The target is the FMN-dependent NADH-azoreductase of Amycolatopsis sp.

Target sequence: MMHLLHIDSSIQGNRSVTRKLTARAADVWRTAHPRGTFTYRDLGTNPVPHLDAITGPARLLPAEQHDSAQAASWALSEELVNEIKAADTVLLGLPLYNFGPPSSVKAWVDHLIASGLSV

Starting minibinder sequence: MFKEVLKEIVEEDGKKIEIRVSVADVKLKGKKLRIIVIYVPEKGEEYVVDVVMDGNNLVIDMSSKNKTVEVSIPAEIMSN

Modelled complex:
Amino acid sequence: MMHLLHIDSSIQGNRSVTRKLTARAADVWRTAHPRGTFTYRDLGTNPVPHLDAITGPARLLPAEQHDSAQAASWALSEELVNEIKAADTVLLGLPLYNFGPPSSVKAWVDHLIASGLSV
Amino acid sequence: MFKEVLKEIVEEDGKKIEIRVSVADVKLKGKKLRIIVIYVPEKGEEYVVDVVMDGNNLVIDMSSKNKTVEVSIPAEIMSN
């Protein structure tokens, strides 16, 4: 069974060009995979918290030594990794702003790297 | 491993609108994974964008005041 991970990252709401393009691309994928499943994550409207001085080092500790913020951050990293592991196709909309990719995408990537995901 | 499969640059009023689609086929723990990245500038949203299917192609219509640009993305990119 094929699984699509569909990720948007625009902060522009329904005016976003990338949202329109990825939505249509996802429709094409679903037509090609009528029994397929999918996960949608919107980093623009529901951003991933950045790793910081407290949550970044959690990757170096056993889970038993995590405080509540570290435990929550680690659980989120695991969720994000599991979404990728479940997918056969990842579709990412990446709006281009004056300062490069959205900071929420960098936060998302940082969680994946901290969990040791290698692509 | 990322291969750019589409790059269209449209200039209007001295501004560049760039649509890029890049694809990577990778293996993650023996499982084949396709990653598709679509990026477009969204600064100064002065363009109306419509996306339709025309046969097996994903067609992107982008229009502004006096100009319409059509970009076609092959549907097989999404199904492989």

All structures and effects on binding described here came from computational prediction, and none was measured in a laboratory.

## Round 1: I38V and M78F

In the starting binder, I38 lay in the third strand, pairing its backbone with target L92 and L94 and resting its side chain on target L21, T22 and L91. M78, in the binder's helix, had no stable contact. Together, I38V and M78F were predicted to improve binding, and this design became the running best.

V38 gave up target L91 but kept the rest, while F78 reached target I84 and K85. The added aromatic packing may have helped, although the two mutations were not tested separately.

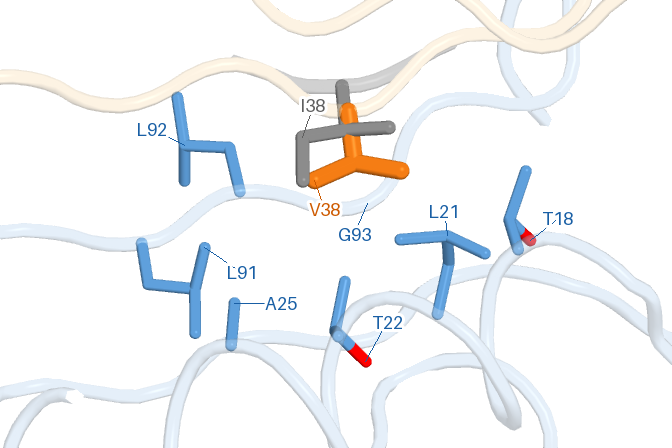
I38V beside target L21, T22 and L91, with the old side chain gray, the new one orange and target residues blue. Only one of the repeated predictions is pictured each time, with dashes for its possible hydrogen bonds; the description keeps to bonds found in a majority of the models.

## Round 2: E42R and K67I

Binder E42, in the third strand, lay against target Y97, and K67, in the sixth, hydrogen-bonded to the backbone of target N98. Predicted binding was essentially unchanged, so the running best stood.

R42 leaned on target L96 instead, and I67 made no lasting contact. Neither original interaction seemed essential, unless gains and losses canceled.

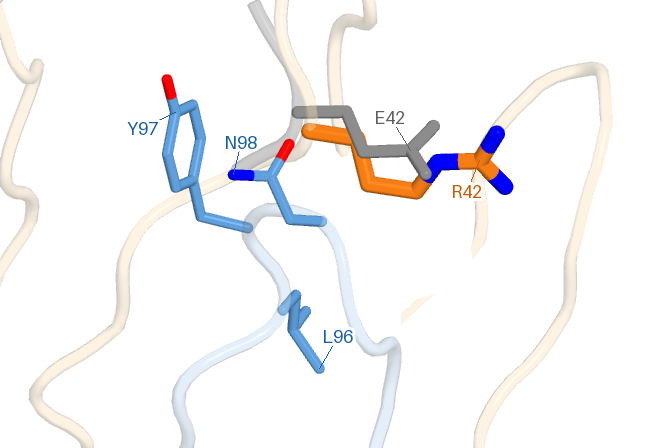
E42R with target L96, Y97 and N98.

## Round 3: E12M and I60V

E12, in the binder's first strand, touched target V17 and formed a salt bridge with target K20. I60, in the fifth, only grazed target L92. The pair was predicted to impair binding and was dropped.

M12 lay against target V17 and K20 but had no charge to offer the lysine, and V60 lost touch with the target. Either the missing salt bridge or the smaller hydrophobic side chain could have been responsible.

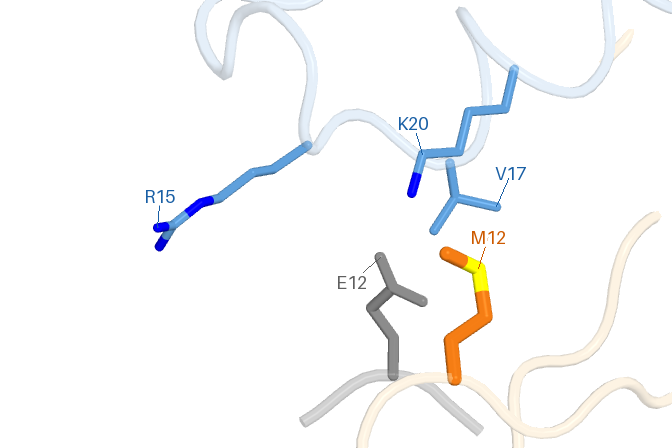
E12M near target R15, V17 and K20.

## Round 4: E12D and F78S

This round shortened binder E12, the partner of target K20, and replaced F78, which sat on target I84 and K85. The model predicted severely impaired binding, and the running best was retained.

D12 preserved both the salt bridge and the contact with target V17. S78 made no stable contact, and nearby binder P74 and I77 lost target G116 and V81. Exchanging a large hydrophobic ring for a small polar group was therefore the likelier cause.

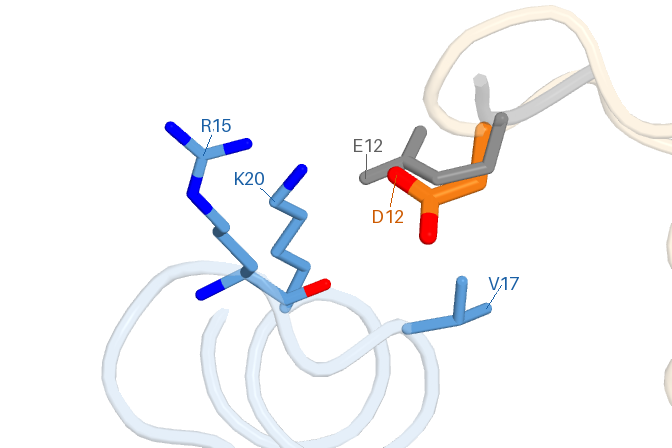
E12D near target R15, V17 and K20.

## Round 5: E12P and S72A

Binder E12, with its salt bridge to target K20, was mutated alongside S72, a sixth-strand residue touching target I113. Binding was predicted to be impaired, and neither mutation was kept.

A72 still met target I113, but P12 contacted nothing, and binder V40 lost its backbone hydrogen bond to target L96 and its packing on T18 and Y97. Proline lacks an amide hydrogen and fits strands poorly, so it may have disturbed this end of the sheet.

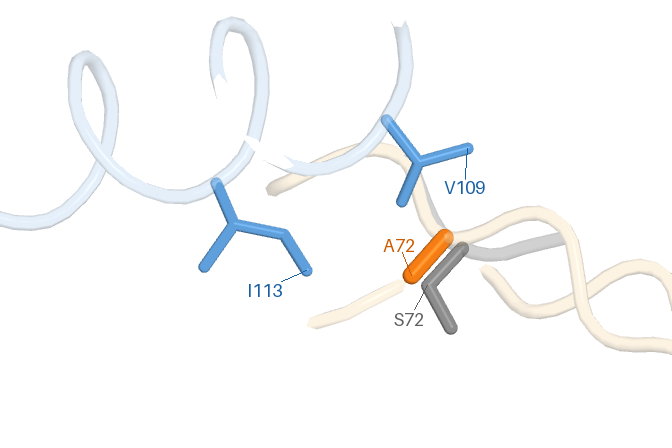
S72A with target V109 and I113.

## Round 6: Y39V and P74A

Binder Y39, in the third strand, covered target L94 and L96, while P74, in the sixth, nestled against target L112, I113 and G116. This combination was predicted to impair binding greatly and was discarded.

The binder shifted, with V39 retaining only target L96 and A74 only I113. Shrinking both side chains probably removed packing that had held it in place.

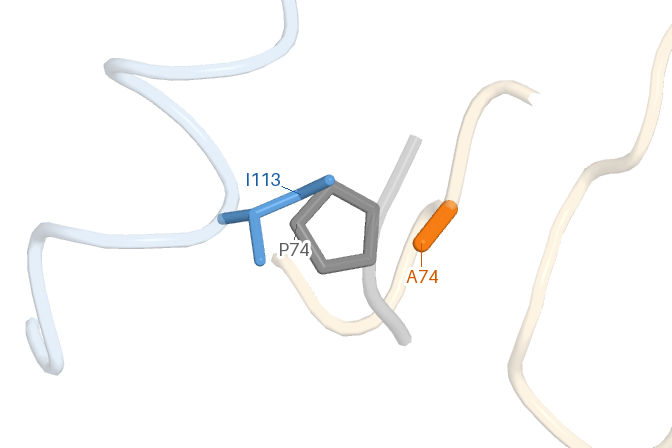
P74A beside target I113, with the old binder superimposed on the new pose.

## Round 7: L33N and E76V

L33, early in the binder's third strand, rested on target D88 and V90. E76, in the helix, brushed target G116 and V119. A large impairment of binding was predicted, leaving the running best in place.

V76 gained packing on target V119. N33 hydrogen-bonded to the backbone of target A87, but the leucine's packing was gone, as was the bond from binder K31 to A87. The polar amide was plausibly a poor substitute for a hydrophobic side chain here.

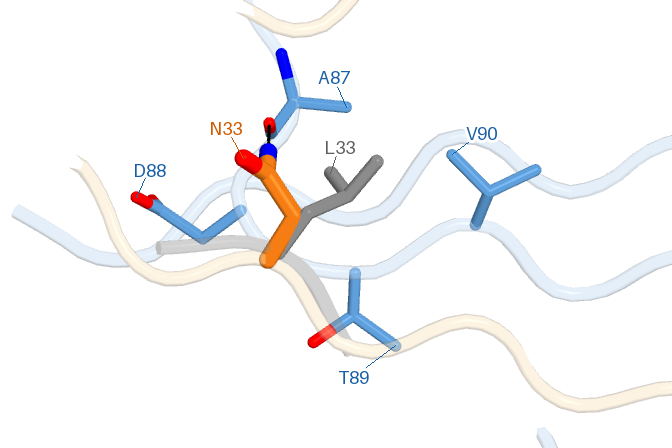
L33N with target A87, D88, T89 and V90.

## Round 8: S22K and Y39M

Binder S22, in the second strand, had no regular target partner, whereas Y39 lay across target L94 and L96. The mutations were predicted to impair binding and were not carried forward.

K22 found no partner either. M39 held only target L96, and binder P74 came away from target L112 and G116. Small gains elsewhere apparently did not make up for this loosening.

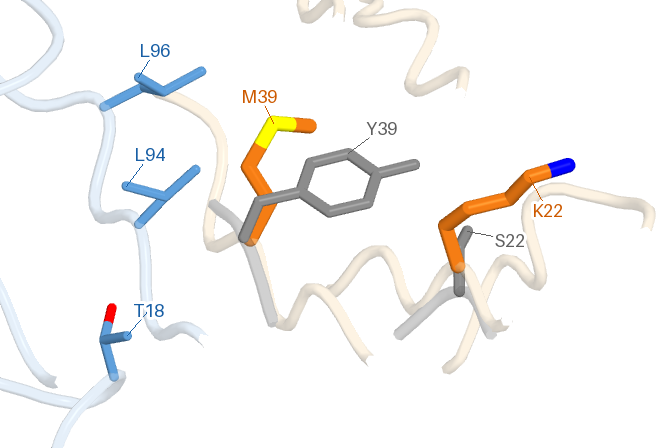
Y39M and S22K with target T18, L94 and L96.

## Round 9: P41R and E46D

P41, late in the binder's third strand, made only glancing contact with target L96, and the loop residue E46 had no stable contact. The two mutations were predicted to improve binding, giving a new running best.

R41 packed against target L96, while D46 stayed free. The binder settled into a different pose, bringing its L28, I35 and V37 onto target L117, V90 and L92, respectively, at the cost of some other contacts. Replacing proline may have relaxed the strand while supplying a long aliphatic stem for the leucine, though a contribution from D46 could not be excluded.

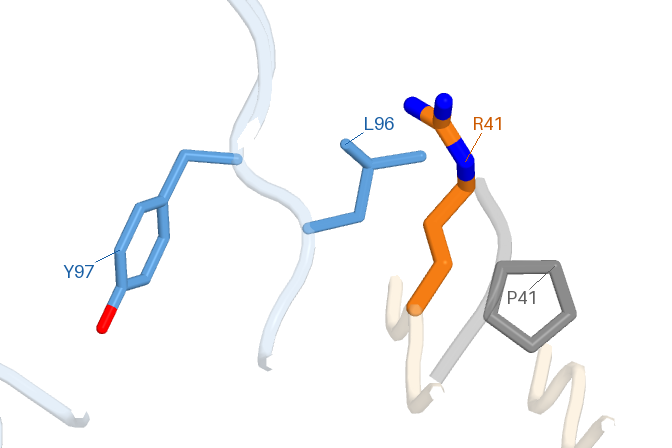
P41R with target L96 and Y97.

## Round 10: Y39E and D61K

Binder Y39 now touched only target L96, and D61, in the fifth strand, had no persistent contact. The prediction was for improved binding, and both mutations joined the running best.

E39 reached target L94 as well as L96, K61 remained off the interface, and binder K29 gained a hydrogen bond to the backbone of target V119. Glutamate's methylene groups can lie against leucines while its charge stays in water. That may explain the fit, but the charge reversal at position 61 could also have acted within the binder.

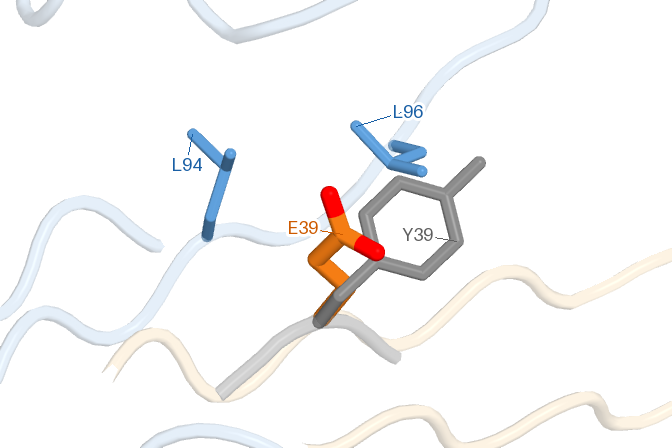
Y39E with target L94 and L96.

## Round 11: L33W and A75D

In the running best, binder L33 fitted against target A87, D88 and T89, and A75, in the helix, against target V28. This pair was predicted to impair binding sharply and was set aside.

W33 moved toward target I84, hydrogen-bonding to the backbone there and at A87, while binder K31 lost its bond to target A86. D75 still touched target V28. The indole may have been too bulky for the leucine's site, and a carboxylate pressed against valine was probably unfavorable too.

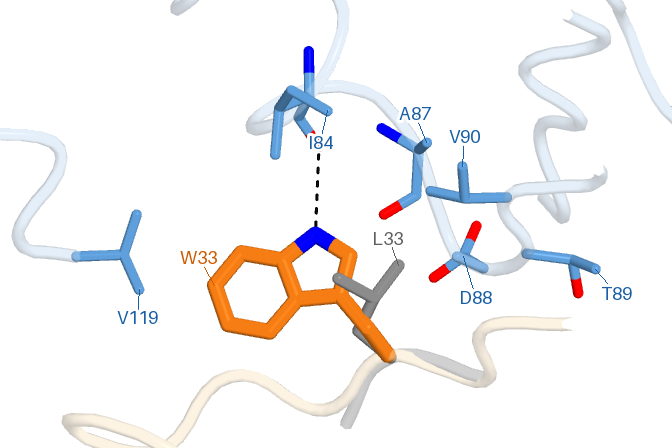
L33W among target I84, A87, D88, T89, V90 and V119.

## Round 12: V38Y and F78I

Binder V38 sat on target L21 and T22, and F78 by this stage lay on A25 and V28 of the same target helix. Predicted binding was heavily impaired, so both original residues stayed.

Y38 kept the backbone pairing and extended to target A25 and L91, but I78 lost contact. The binder shifted, and its K31 lost a salt bridge with target D88. The tyrosine may have crowded the space beside the target helix, while isoleucine seemed to lack the reach of phenylalanine.

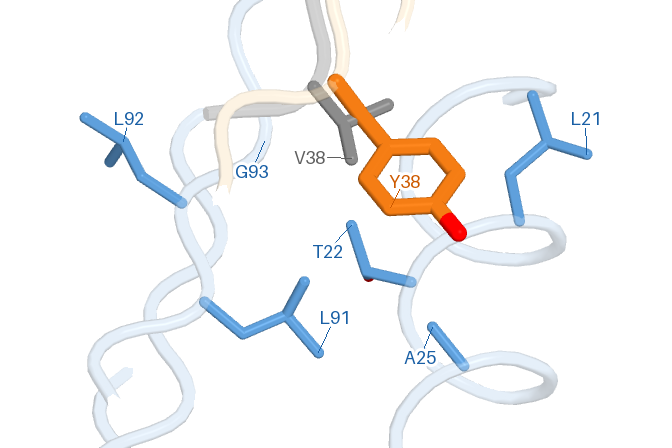
V38Y among target L21, T22, A25 and L91.

## Round 13: E39D and L58Y

Binder E39 lay on target L94 and L96, and L58, in the fifth strand, on target R24 and V28. Binding was predicted to be neither appreciably improved nor impaired, and the running best did not change.

D39 kept both leucine contacts. Y58 gave up target V28 but packed on L21, R24 and A25, and hydrogen-bonded to the L21 backbone. This part of the target helix appeared to accept a ring without rewarding it.

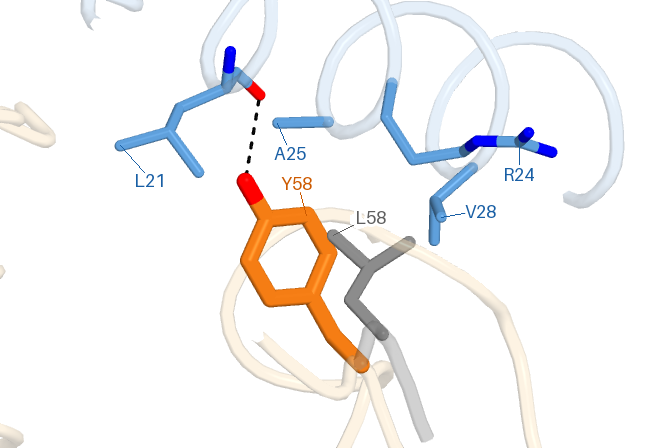
L58Y with target L21, R24, A25 and V28.

## Round 14: V26I and V48T

Neither V26, in the binder's second strand, nor V48, in its fourth, was in regular contact with the target. The mutations were predicted to improve binding and were adopted into the running best.

The new residues also stayed off the interface, and hydrogen bonds from binder K29 to target V119 and binder V51 to target R24 disappeared. The contacts did not explain the gain, which may have arisen within the binder's own sheet.

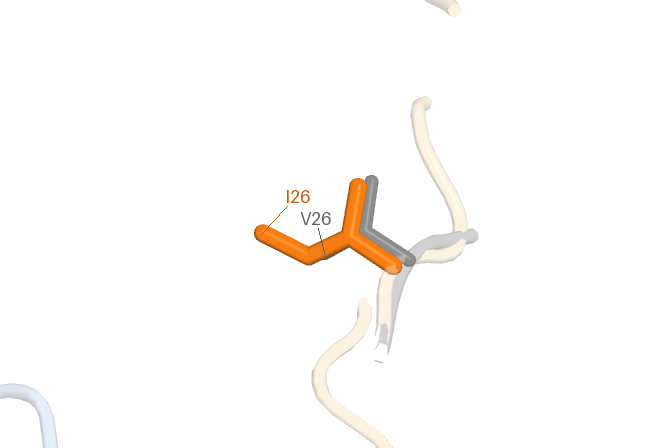
V26I, with no target residue close enough to be drawn.

## Round 15: L33F and V38A

Both sites lay in the binder's third strand, L33 against target A87, D88 and T89, and V38 against target L21 and T22. The model predicted greatly impaired binding, and the variant was abandoned.

F33 only skimmed the target, A38 lost target T22, and the binder moved, pulling its L28 off target L117. The backbone bonds at position 38 survived, which suggested that strand pairing also needed well-fitting side chains.

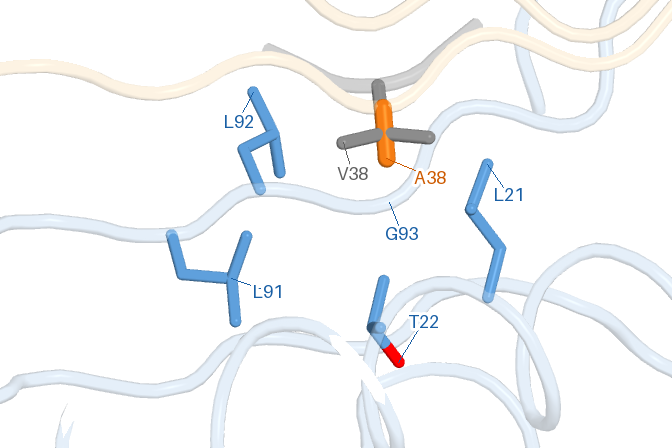
V38A with target L21, T22, L91 and L92.

## Round 16: V38A and E39L

These neighbors pointed to opposite faces of the binder's sheet, V38 toward target L21 and T22, and E39 toward target L94 and L96. Mutating both was predicted to impair binding substantially, and the running best remained.

L39 kept both leucine contacts, but A38 again lost target T22. As the binder shifted, its K31 lost the bonds to target A86 and D88. The recurrence cast suspicion on an undersized alanine, without clearing L39.

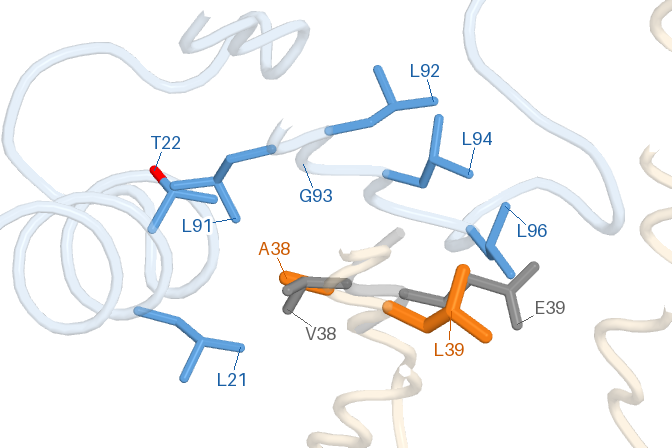
V38A and E39L with target L21, T22, L94 and L96.

## Round 17: E39I and S79A

Binder E39 contacted target L94 and L96, while S79, near the binder's C-terminus, lightly touched target V28, A32 and H33. A steep impairment of binding was predicted, so neither mutation was retained.

I39 kept the same partners and A79 had none. The pose changed, separating binder I17 from target V17 and binder L28 from target L117. Local packing did not account for so large a loss; the acidic group at position 39 may have helped to orient the binder.

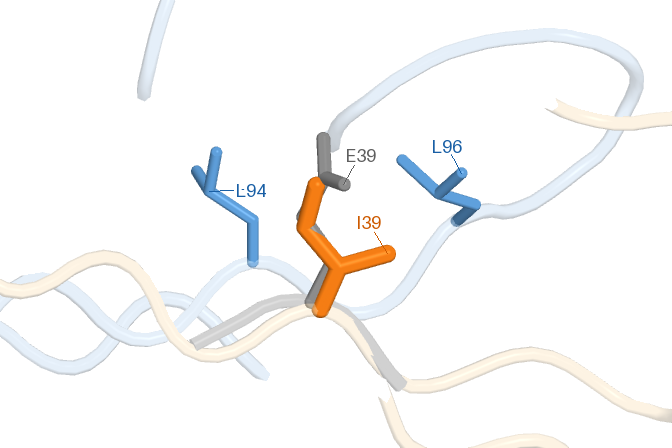
E39I with target L94 and L96.

## Round 18: I35E and E39Q

In the binder's third strand, I35 rested on target V90 and E39 on target L94 and L96. These mutations were predicted to impair binding drastically and were rejected.

The model could no longer place the binder with confidence, so no new contacts could be assigned. A charge facing target V90 in the middle of the paired strand was a plausible cause, although losing the charge at position 39 may also have mattered.

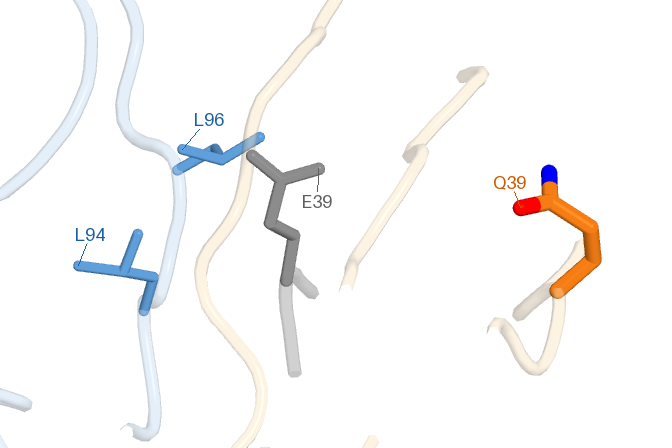
E39Q beside target L94 and L96, with the variant superimposed on the earlier design's pose.

## The final design

The best design overall came from round 14 and carried V26I, I38V, Y39E, P41R, E46D, V48T, D61K and M78F. It was predicted to bind far better than the starting design, with a confidently modeled interface.

Final sequence: MFKEVLKEIVEEDGKKIEIRVSVADIKLKGKKLRIIVVEVREKGEDYTVDVVMDGNNLVIKMSSKNKTVEVSIPAEIFSN

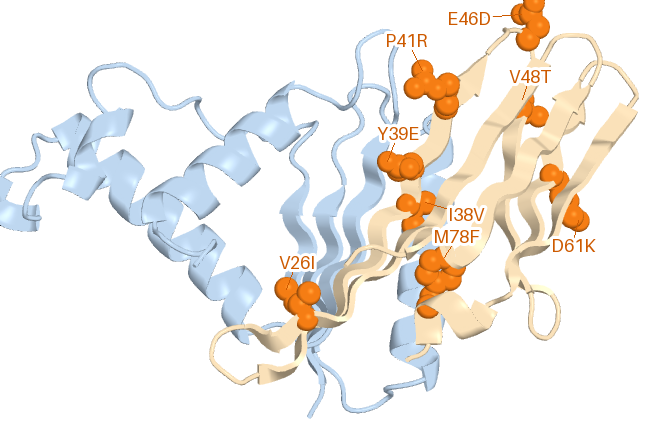
The final complex, with the target pale blue, the binder pale orange and side chains that differ from the start shown as orange spheres.

## What this target wants from a binder

The predictions favored a binder that extended the target's sheet, with binder R34, I36, V38 and V40 pairing their backbones along target D88 to L96. Beside that strand, binder I17, I19, V49, V51, M53, L58, I60, A75 and F78 laid a hydrophobic surface over the target helix from V17 to V28. Binder K31 secured one end through the backbone of target K85 to A87 and a salt bridge with D88.

Because mutations came in pairs, the preferences at single positions remained inferences. The model favored moderate hydrophobic side chains along the paired strand: leucine at 33, isoleucine at 35 and valine at 38. It also favored phenylalanine at 78 and arginine over proline at 41. At 39, glutamate and aspartate both fared well despite facing leucines, so a hydrophobic replacement could not be assumed to help.

The predictions argued against asparagine or aromatic rings at 33, alanine or tyrosine at 38, serine or isoleucine at 78, charges against hydrophobic target residues at 35 and 75, and proline within the strands. Extra contacts alone were no guarantee of better predicted binding, and positions away from the interface were also worth varying.